# Side-chain replacements in a minibinder against a cupin type-1 domain-containing protein

The target is a cupin type-1 domain-containing protein from leotiomyceta.

Target sequence: MVDVKKYRLPPTALVPNSPKPLLYYPAFFKEPDCTPSNVYDVLNSNGWQVRWLTRYGPNQQSHYHSAVHECMVVLSGSAKILFGVADLGGEDSGQEEGGVLLEANAGDVFILPAGLAHKTHDATPPAEVLRLSPGDGHNVSDEEMQAAMGNAQLSGFTMLGAYPRDGSDWDFSVGGDSKGKYDQVWSVPNPENDPVLGKSEGGICGHWH

Starting minibinder sequence: MSEAERLVRRALREGDYRRAIRILIADLWGDLSEEEREAFQRQLRYFEKLRRRDPEEFREFAYVFFRYYLEFKR

Here is the predicted structure of the unmutated complex.
Amino acid sequence: MVDVKKYRLPPTALVPNSPKPLLYYPAFFKEPDCTPSNVYDVLNSNGWQVRWLTRYGPNQQSHYHSAVHECMVVLSGSAKILFGVADLGGEDSGQEEGGVLLEANAGDVFILPAGLAHKTHDATPPAEVLRLSPGDGHNVSDEEMQAAMGNAQLSGFTMLGAYPRDGSDWDFSVGGDSKGKYDQVWSVPNPENDPVLGKSEGGICGHWH
Amino acid sequence: MSEAERLVRRALREGDYRRAIRILIADLWGDLSEEEREAFQRQLRYFEKLRRRDPEEFREFAYVFFRYYLEFKR
């Protein structure tokens, strides 16, 4: 039985978040199955297209995707991910109050509804940003992405990101970008399948309405 | 229309945006985990500060939060 945790996050003045919950499947992929190729194959079989494989650096801006749902899978390392709040502008301004802070470890799956702000920090081991997949995450063929998964050498805190094949392309939205448009973000249609649980009521199909 | 929704609409009509938000939170409370409740409480305290500094934005947020609530309850 899959351990499924869910977290609903309220809208803020700067980010929409979603009435659909963040879904978190701790340690879903276990050794030896927590590999880029195996994770790619599982997500692809459920209609989710992997668009990037990235090792994280020390800093990330809080952001969300306004028109598409996202799946992130941790392949190596650990970090903290703060969900549900925007940066307040300027390096010293901090971020909005609130949110949920989760530990992210290899094998973890996060499923983010459109609009859910997220920010990775405290990536361990420390490393510089490295893109392990070709391109900029938008214009890479399935064949090229699958080859990148097979050739990847993991280090630091590395995740891959995937989006429903039939959904919109991902954008990069920051606090304030969807002001007056939260309803549009909340109305992004559900995908047919959960990226790892398919049609099981234990995943998206049972928890997103 | 639920009783909570009716009371919220009345509070909004009367300009009592703080009361509207509190009714919405109270009606959601049983559906939230402890971690979710903490996030909602921190956000509410943040918007109490906003109410003093920018009442128009606080008013707008009350309506935004009501639309969120309606989607939550679908």
């Amino acid at each position: 039985m899959v351990d499924v945790k869910k977290y609903r996050l309220p809208p803020t003045a700067l980010v929409p978040n979603s009435p659909k919950p963040l879904l978190y499947y701790p340690a879903f992929f276990k050794e030896p199955d927590c590999t880029p190729s195996n994770v790619y194959d599982v997500l692809n079989s459920n209609g989710w297209q992997v668009r990037w494989l990235t090792r994280y650096g020390p800093n990330q801006q809080s952001h969300y995707h306004s028109a598409v749902h996202e799946c992130m899978v941790v392949l190596s390392g650990s970090a903290k991910i703060l969900f549900g709040v925007a940066d307040l502008g300027g390096e010293d301004s901090g971020q909005e109050e609130g949110g949920v802070l989760l530990e992210a470890n290899a094998g973890d799956v996060f499923i983010l509804p459109a609009g859910l702000a997220h920010k990775t920090h405290d990536a361990t081991p420390p490393a510089e940003v490295l893109r392990l997949s070709p391109g900029d995450g938008h214009n890479v063929s399935d064949e090229e992405m699958q080859a990148a998964m097979g050739n990847a050498q993991l280090s630091g805190f590395t995740m891959l990101g995937a989006y429903p094949r039939d959904g919109s392309d991902w954008d990069f939205s920051v606090g304030g970008d969807s002001k007056g448009k939260y309803d549009q973000v909340w109305s992004v249609p559900n995908p047919e399948n959960d990226p790892v649980l398919g049609k099981s009521e234990g995943g998206i199909c049972g928890h997103w309405h | 229309m639920s009783e909570a929704e009716r009371l919220v609409r009345r509070a909004l009509r009367e300009g009592d945006y703080r009361r509207a938000i509190r009714i919405l939170i109270a009606d959601l409370w049983g559906d939230l985990s402890e971690e979710e409740r903490e996030a909602f409480q921190r956000q509410l305290r943040y918007f109490e500060k906003l109410r003093r500094r920018d009442p128009e934005e606080f008013r707008e947020f009350a309506y935004v939060f009501f639309r969120y609530y309606l989607e939550f309850k679908r």

All structures and binding outcomes described here are computational predictions, and none has been measured.

## Helix 4 near target Pro11 and Tyr182

Round 1 changes binder valine 64 to phenylalanine, and computed binding goes down. Val64 rests against target Pro11 and Tyr182. The phenylalanine keeps Tyr182 and reaches Gly180 and Asp183 but leaves Pro11, while binder Leu50 picks up target Ala13. The ring may be too bulky for the space beside the proline. The starting design remains the current lead.

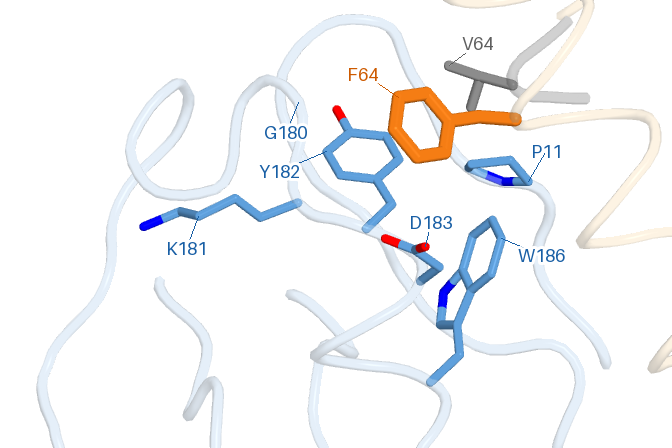
Valine 64 to phenylalanine, with the old side chain in gray, the new one in orange and target residues, including Pro11 and Tyr182, in blue. Each close-up shows one of several predicted models, with close polar atoms joined by dashes; the description keeps to bonds found in a majority of the models.

## Helix 3 along target Pro10 to Ala13

In round 2, binder phenylalanine 40 to tyrosine leaves computed binding about the same. Either ring lies against target Pro10, which suggests that the added hydroxyl contributes little. Elsewhere, binder Tyr68 stops packing against target Leu9. Phe40 stays.

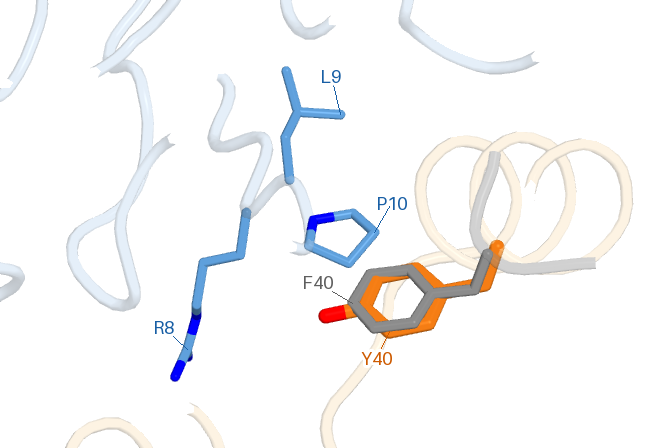
Phenylalanine 40 to tyrosine, beside target Arg8, Leu9 and Pro10.

Round 3 takes binder phenylalanine 47 to asparagine, with no appreciable change in predicted binding. Neither residue is in consistent contact with the target, so removing the ring probably costs the interface little. Binder Phe61 gains a contact with target Ala13, but the replacement is not kept.

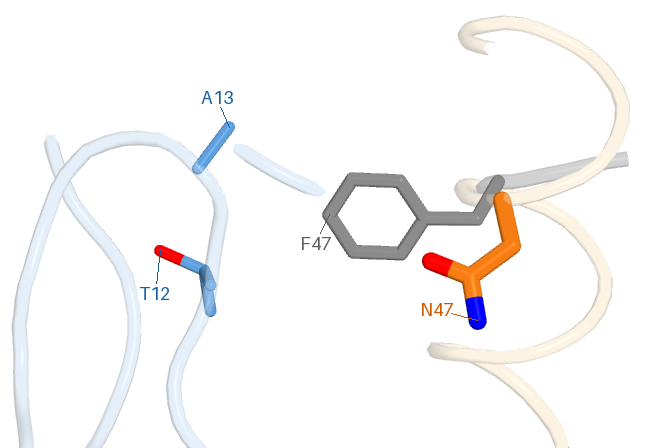
Phenylalanine 47 to asparagine, near target Thr12 and Ala13.

## Helix 4 around target Pro19

With binder leucine in place of phenylalanine 72, the round 4 design is predicted to bind better. Phe72 touches target Arg8, whereas Leu72 also meets Pro19, and binder Arg42 gains packing against target Glu97. An aliphatic side chain may settle beside the proline more easily than a rigid ring. This variant becomes the current lead.

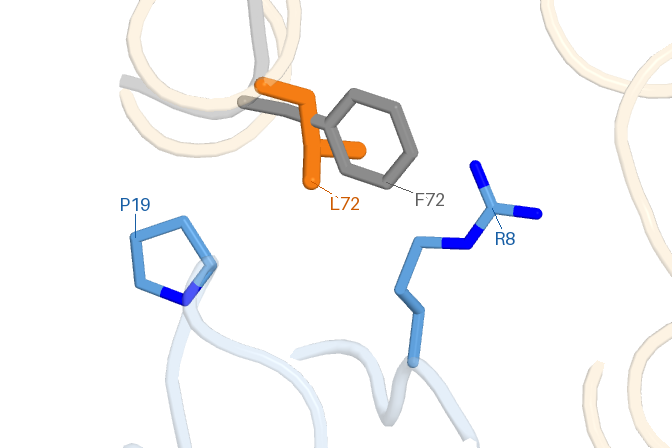
Phenylalanine 72 to leucine, with target Arg8 and Pro19.

Round 5 changes binder leucine 72 to methionine, and computed binding holds steady. Methionine also reaches target Arg8 and Pro19, consistent with a site that accepts flexible nonpolar side chains. The contact between binder Arg42 and target Glu97 disappears, so it probably does not account for the previous gain. Leu72 is retained.

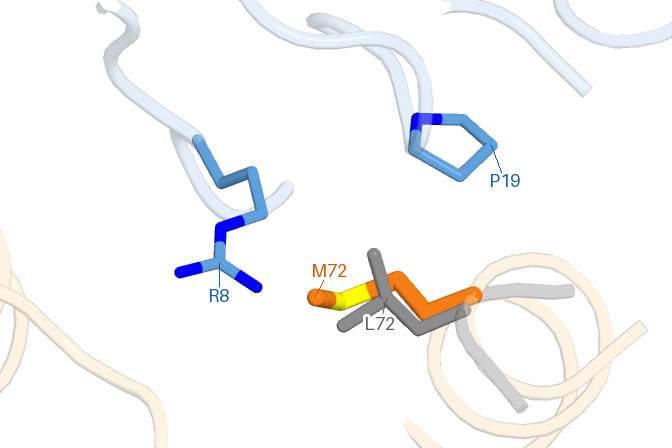
Leucine 72 to methionine, with target Arg8 and Pro19.

Round 6, binder tyrosine 68 to valine, gives a design predicted to bind far worse. Tyr68 nestles among target Leu9, Pro10, Pro11, Ser18, Pro19 and Trp186, and hydrogen bonds to the Leu9 backbone. The variant cannot be placed reliably on the target, so its contacts are unknown. Valine is probably too short to fill this proline-rich site, and the current lead stands.

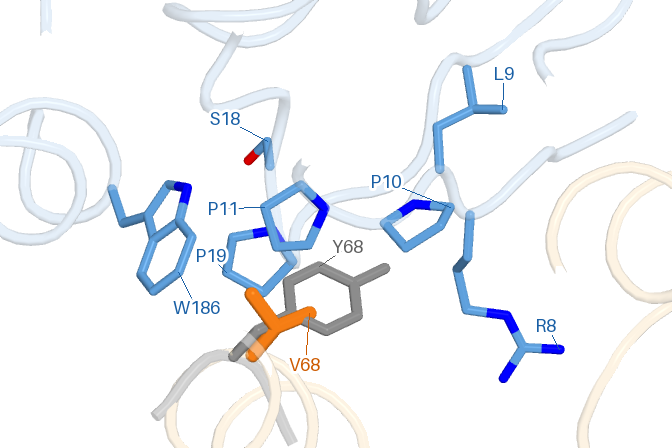
Tyrosine 68 to valine, with the variant overlaid on the earlier design's pose among target Leu9, Pro10, Pro11, Pro19 and Trp186.

## Helix 3 against the strands at target Tyr7 and Val100

Round 7 changes binder alanine 39 to isoleucine, and computed binding goes up. The alanine methyl group reaches only target Gly99, while isoleucine extends to Leu9, Pro10 and Val100 as well. The larger branched side chain likely buries a hydrophobic patch that alanine leaves uncovered. Although binder Arg42 loses its packing against target Glu97, Ile39 joins Leu72 in the current lead.

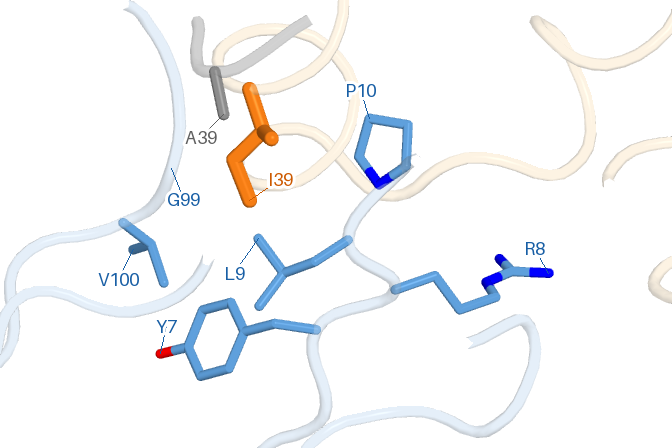
Alanine 39 to isoleucine, with target Leu9, Pro10, Gly99 and Val100.

In round 8, binder glutamate 35 to arginine makes little difference to predicted binding. Both side chains lean on target Tyr7 despite their opposite charges, so this contact does not appear to depend on charge. The replacement is set aside.

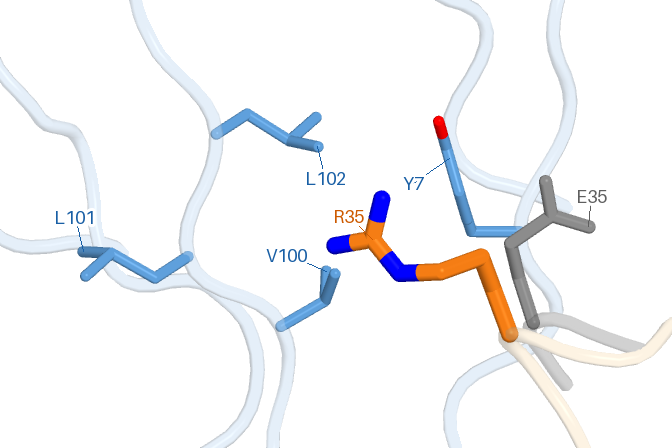
Glutamate 35 to arginine, near target Tyr7, Val100, Leu101 and Leu102.

Binder glutamate 35 to proline follows in round 9, and computed binding is essentially unchanged. Proline also touches target Tyr7. It often disrupts helices, but position 35 lies near the start of helix 3, where proline is generally easier to accommodate. The current lead keeps Glu35.

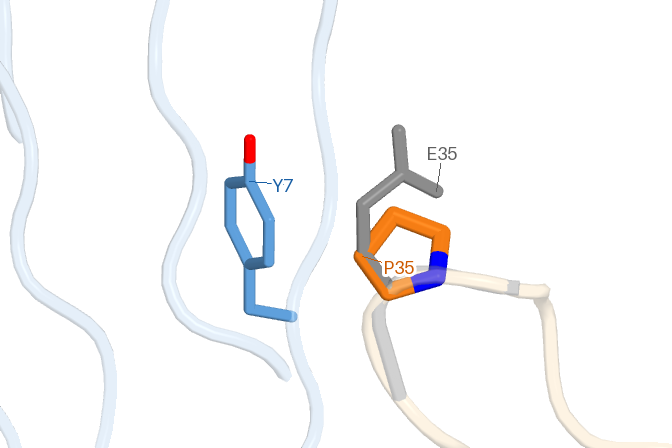
Glutamate 35 to proline, beside target Tyr7.

## Helix 4 among the target prolines and Trp186

Round 10 applies binder tyrosine 68 to valine to the lead that now carries Ile39, and computed binding falls sharply. Here the tyrosine contacts target Pro10, Pro11, Ser18, Pro19 and Trp186 and bonds to the Leu9 backbone, whereas the variant has no dependable bound arrangement. The added packing at position 39 apparently cannot make up for the loss, and Tyr68 stays.

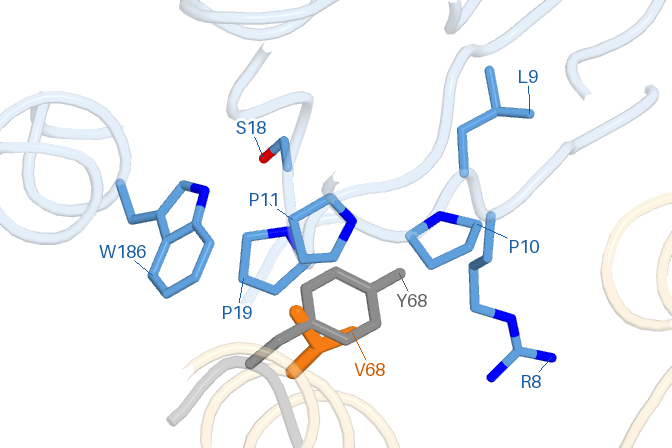
Tyrosine 68 to valine, with target Leu9, Pro10, Pro11, Ser18, Pro19 and Trp186.

Round 11 changes binder tyrosine 68 to phenylalanine, and the design is predicted to bind about as well as the current lead. Without the hydroxyl, the hydrogen bond to target Leu9 is gone, but the ring keeps the same packing partners. Set beside the valine result, this points to the ring as the important feature, in keeping with the tendency of aromatic faces to stack against prolines. The lead is unchanged.

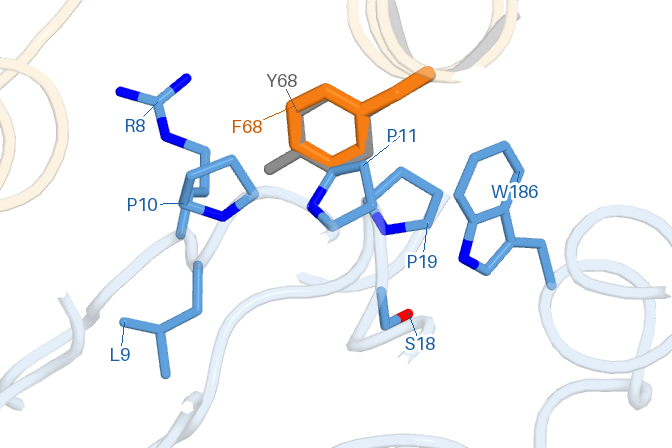
Tyrosine 68 to phenylalanine, with target Leu9, Pro10, Pro11, Ser18, Pro19 and Trp186.

## Helix 3 beside the target loop from Arg8 to Ala13

In round 12, binder phenylalanine 40 to alanine lowers computed binding. Phe40 covers target Pro10, while alanine makes no lasting contact. Binder Glu36 also loses its packing against target Tyr7 and Arg8, and binder Tyr68 loses its bond to the target Leu9 backbone. New contacts form from binder Tyr46 to target Glu96 and from binder Phe61 to target Ala13. The ring may help seat neighboring residues as well as cover the proline, and it is retained.

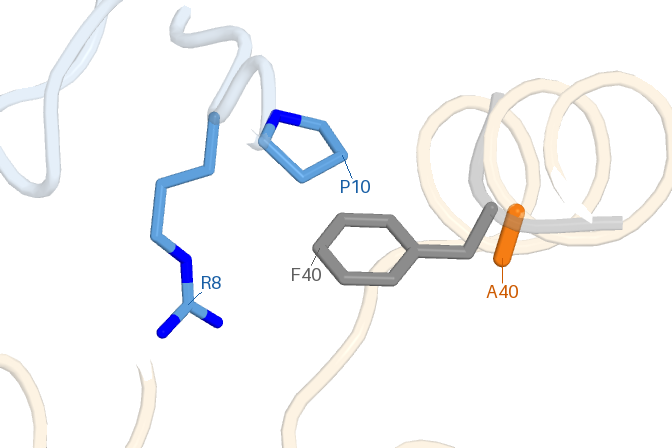
Phenylalanine 40 to alanine, near target Arg8 and Pro10.

Round 13 takes binder phenylalanine 47 to tyrosine, and the result is predicted to bind better. Phe47 only grazes target Pro11, but Tyr47 lies against Thr12 and Ala13 and hydrogen bonds to the Ala13 backbone. A polar group at the end of a long side chain plausibly explains the gain, since the shorter asparagine brings none in round 3.

The surroundings shift too. Binder Tyr46 meets target Glu96, binder Glu57 comes close to that same negative charge, binder Phe65 moves from target Pro11 to Pro10, and binder Phe61 leaves target Pro11 and Thr12. Tyr47 is carried forward with Ile39 and Leu72.

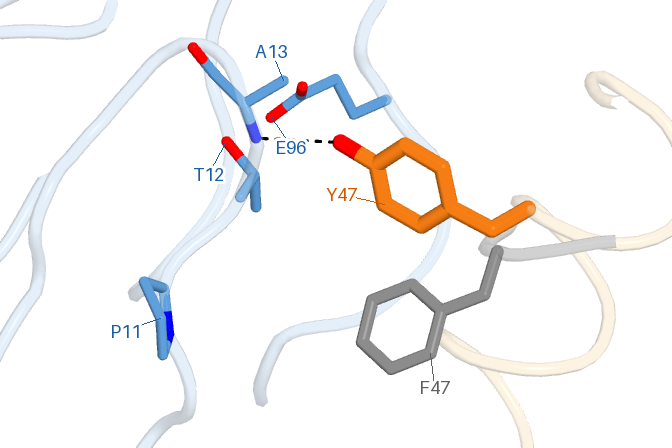
Phenylalanine 47 to tyrosine, with target Pro11, Thr12, Ala13 and Glu96.

## Both helices around target Pro10

Round 14 makes the binder tyrosine 68 to valine replacement with Tyr47 present, and the design is predicted to bind much worse. In the current lead, Tyr68 bonds to the backbones of target Leu9 and Ser18 while packing among the prolines and Trp186. With valine, the model again yields no trustworthy placement, suggesting that the new bond at target Ala13 does not relieve the need for a ring here. The variant is dropped.

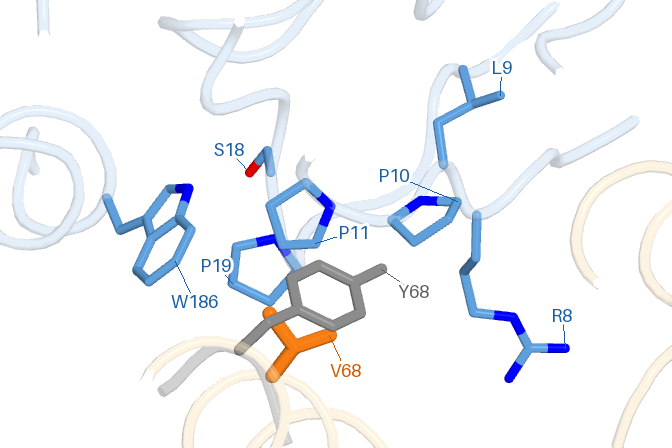
Tyrosine 68 to valine, shown with target Leu9, Pro10, Pro11, Ser18, Pro19 and Trp186.

Round 15 changes binder phenylalanine 40 to glutamate, and computed binding goes down steeply. Glutamate only brushes target Pro10, which binder Gln43 also stops touching. Target Arg8 loses its hydrogen bond with the backbone of binder Asp31 and its salt bridge with binder Glu36. Binder Phe61 regains target Pro11 and Thr12, and binder Phe65 regains Pro11, without offsetting the loss. A carboxylate is costly to shield from water and probably suits the nonpolar proline surface poorly, so the lead keeps Phe40.

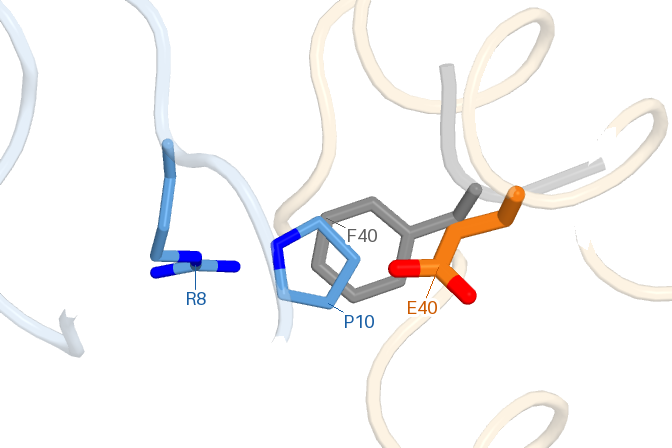
Phenylalanine 40 to glutamate, near target Arg8 and Pro10.

## The whole interface

The best design overall comes from round 13 and combines alanine 39 to isoleucine, phenylalanine 47 to tyrosine and phenylalanine 72 to leucine. It is predicted to bind far better than the starting design, and its interface is modelled with confidence.

Final sequence: MSEAERLVRRALREGDYRRAIRILIADLWGDLSEEEREIFQRQLRYYEKLRRRDPEEFREFAYVFFRYYLELKR

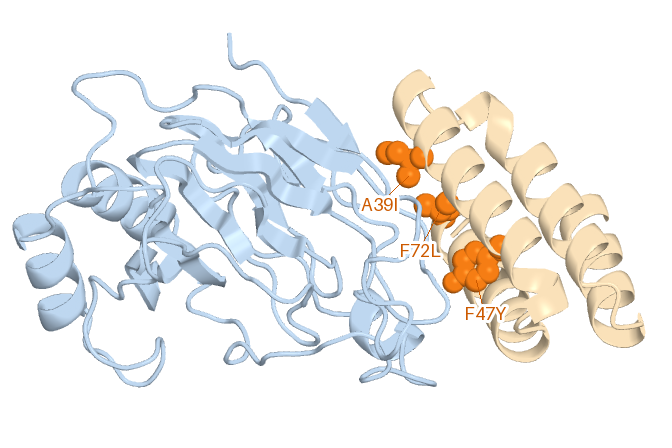
The whole final complex, with the target in pale blue, the binder in pale orange and the side chains that differ from the start as orange spheres.

The predictions favor a binder that covers the target's proline-rich loop with aromatic rings. Binder position 68 needs one among target Pro10, Pro11, Pro19 and Trp186, and position 40 needs one against Pro10, with phenylalanine or tyrosine serving at either. Around them, the preferred binder residues are isoleucine at 39 for target Leu9 and Val100, tyrosine at 47 for the target Ala13 backbone, and leucine or methionine at 72 for target Pro19. Position 35 tolerates glutamate, arginine or proline.

Modelled salt bridges link binder Glu36, Lys49 and Arg67 to target Arg8, Glu97 and Asp183, respectively, although no round tests their value. The predictions argue against enlarging binder Val64 to phenylalanine or trimming Phe40 to alanine, and most strongly against glutamate at 40 or valine at 68.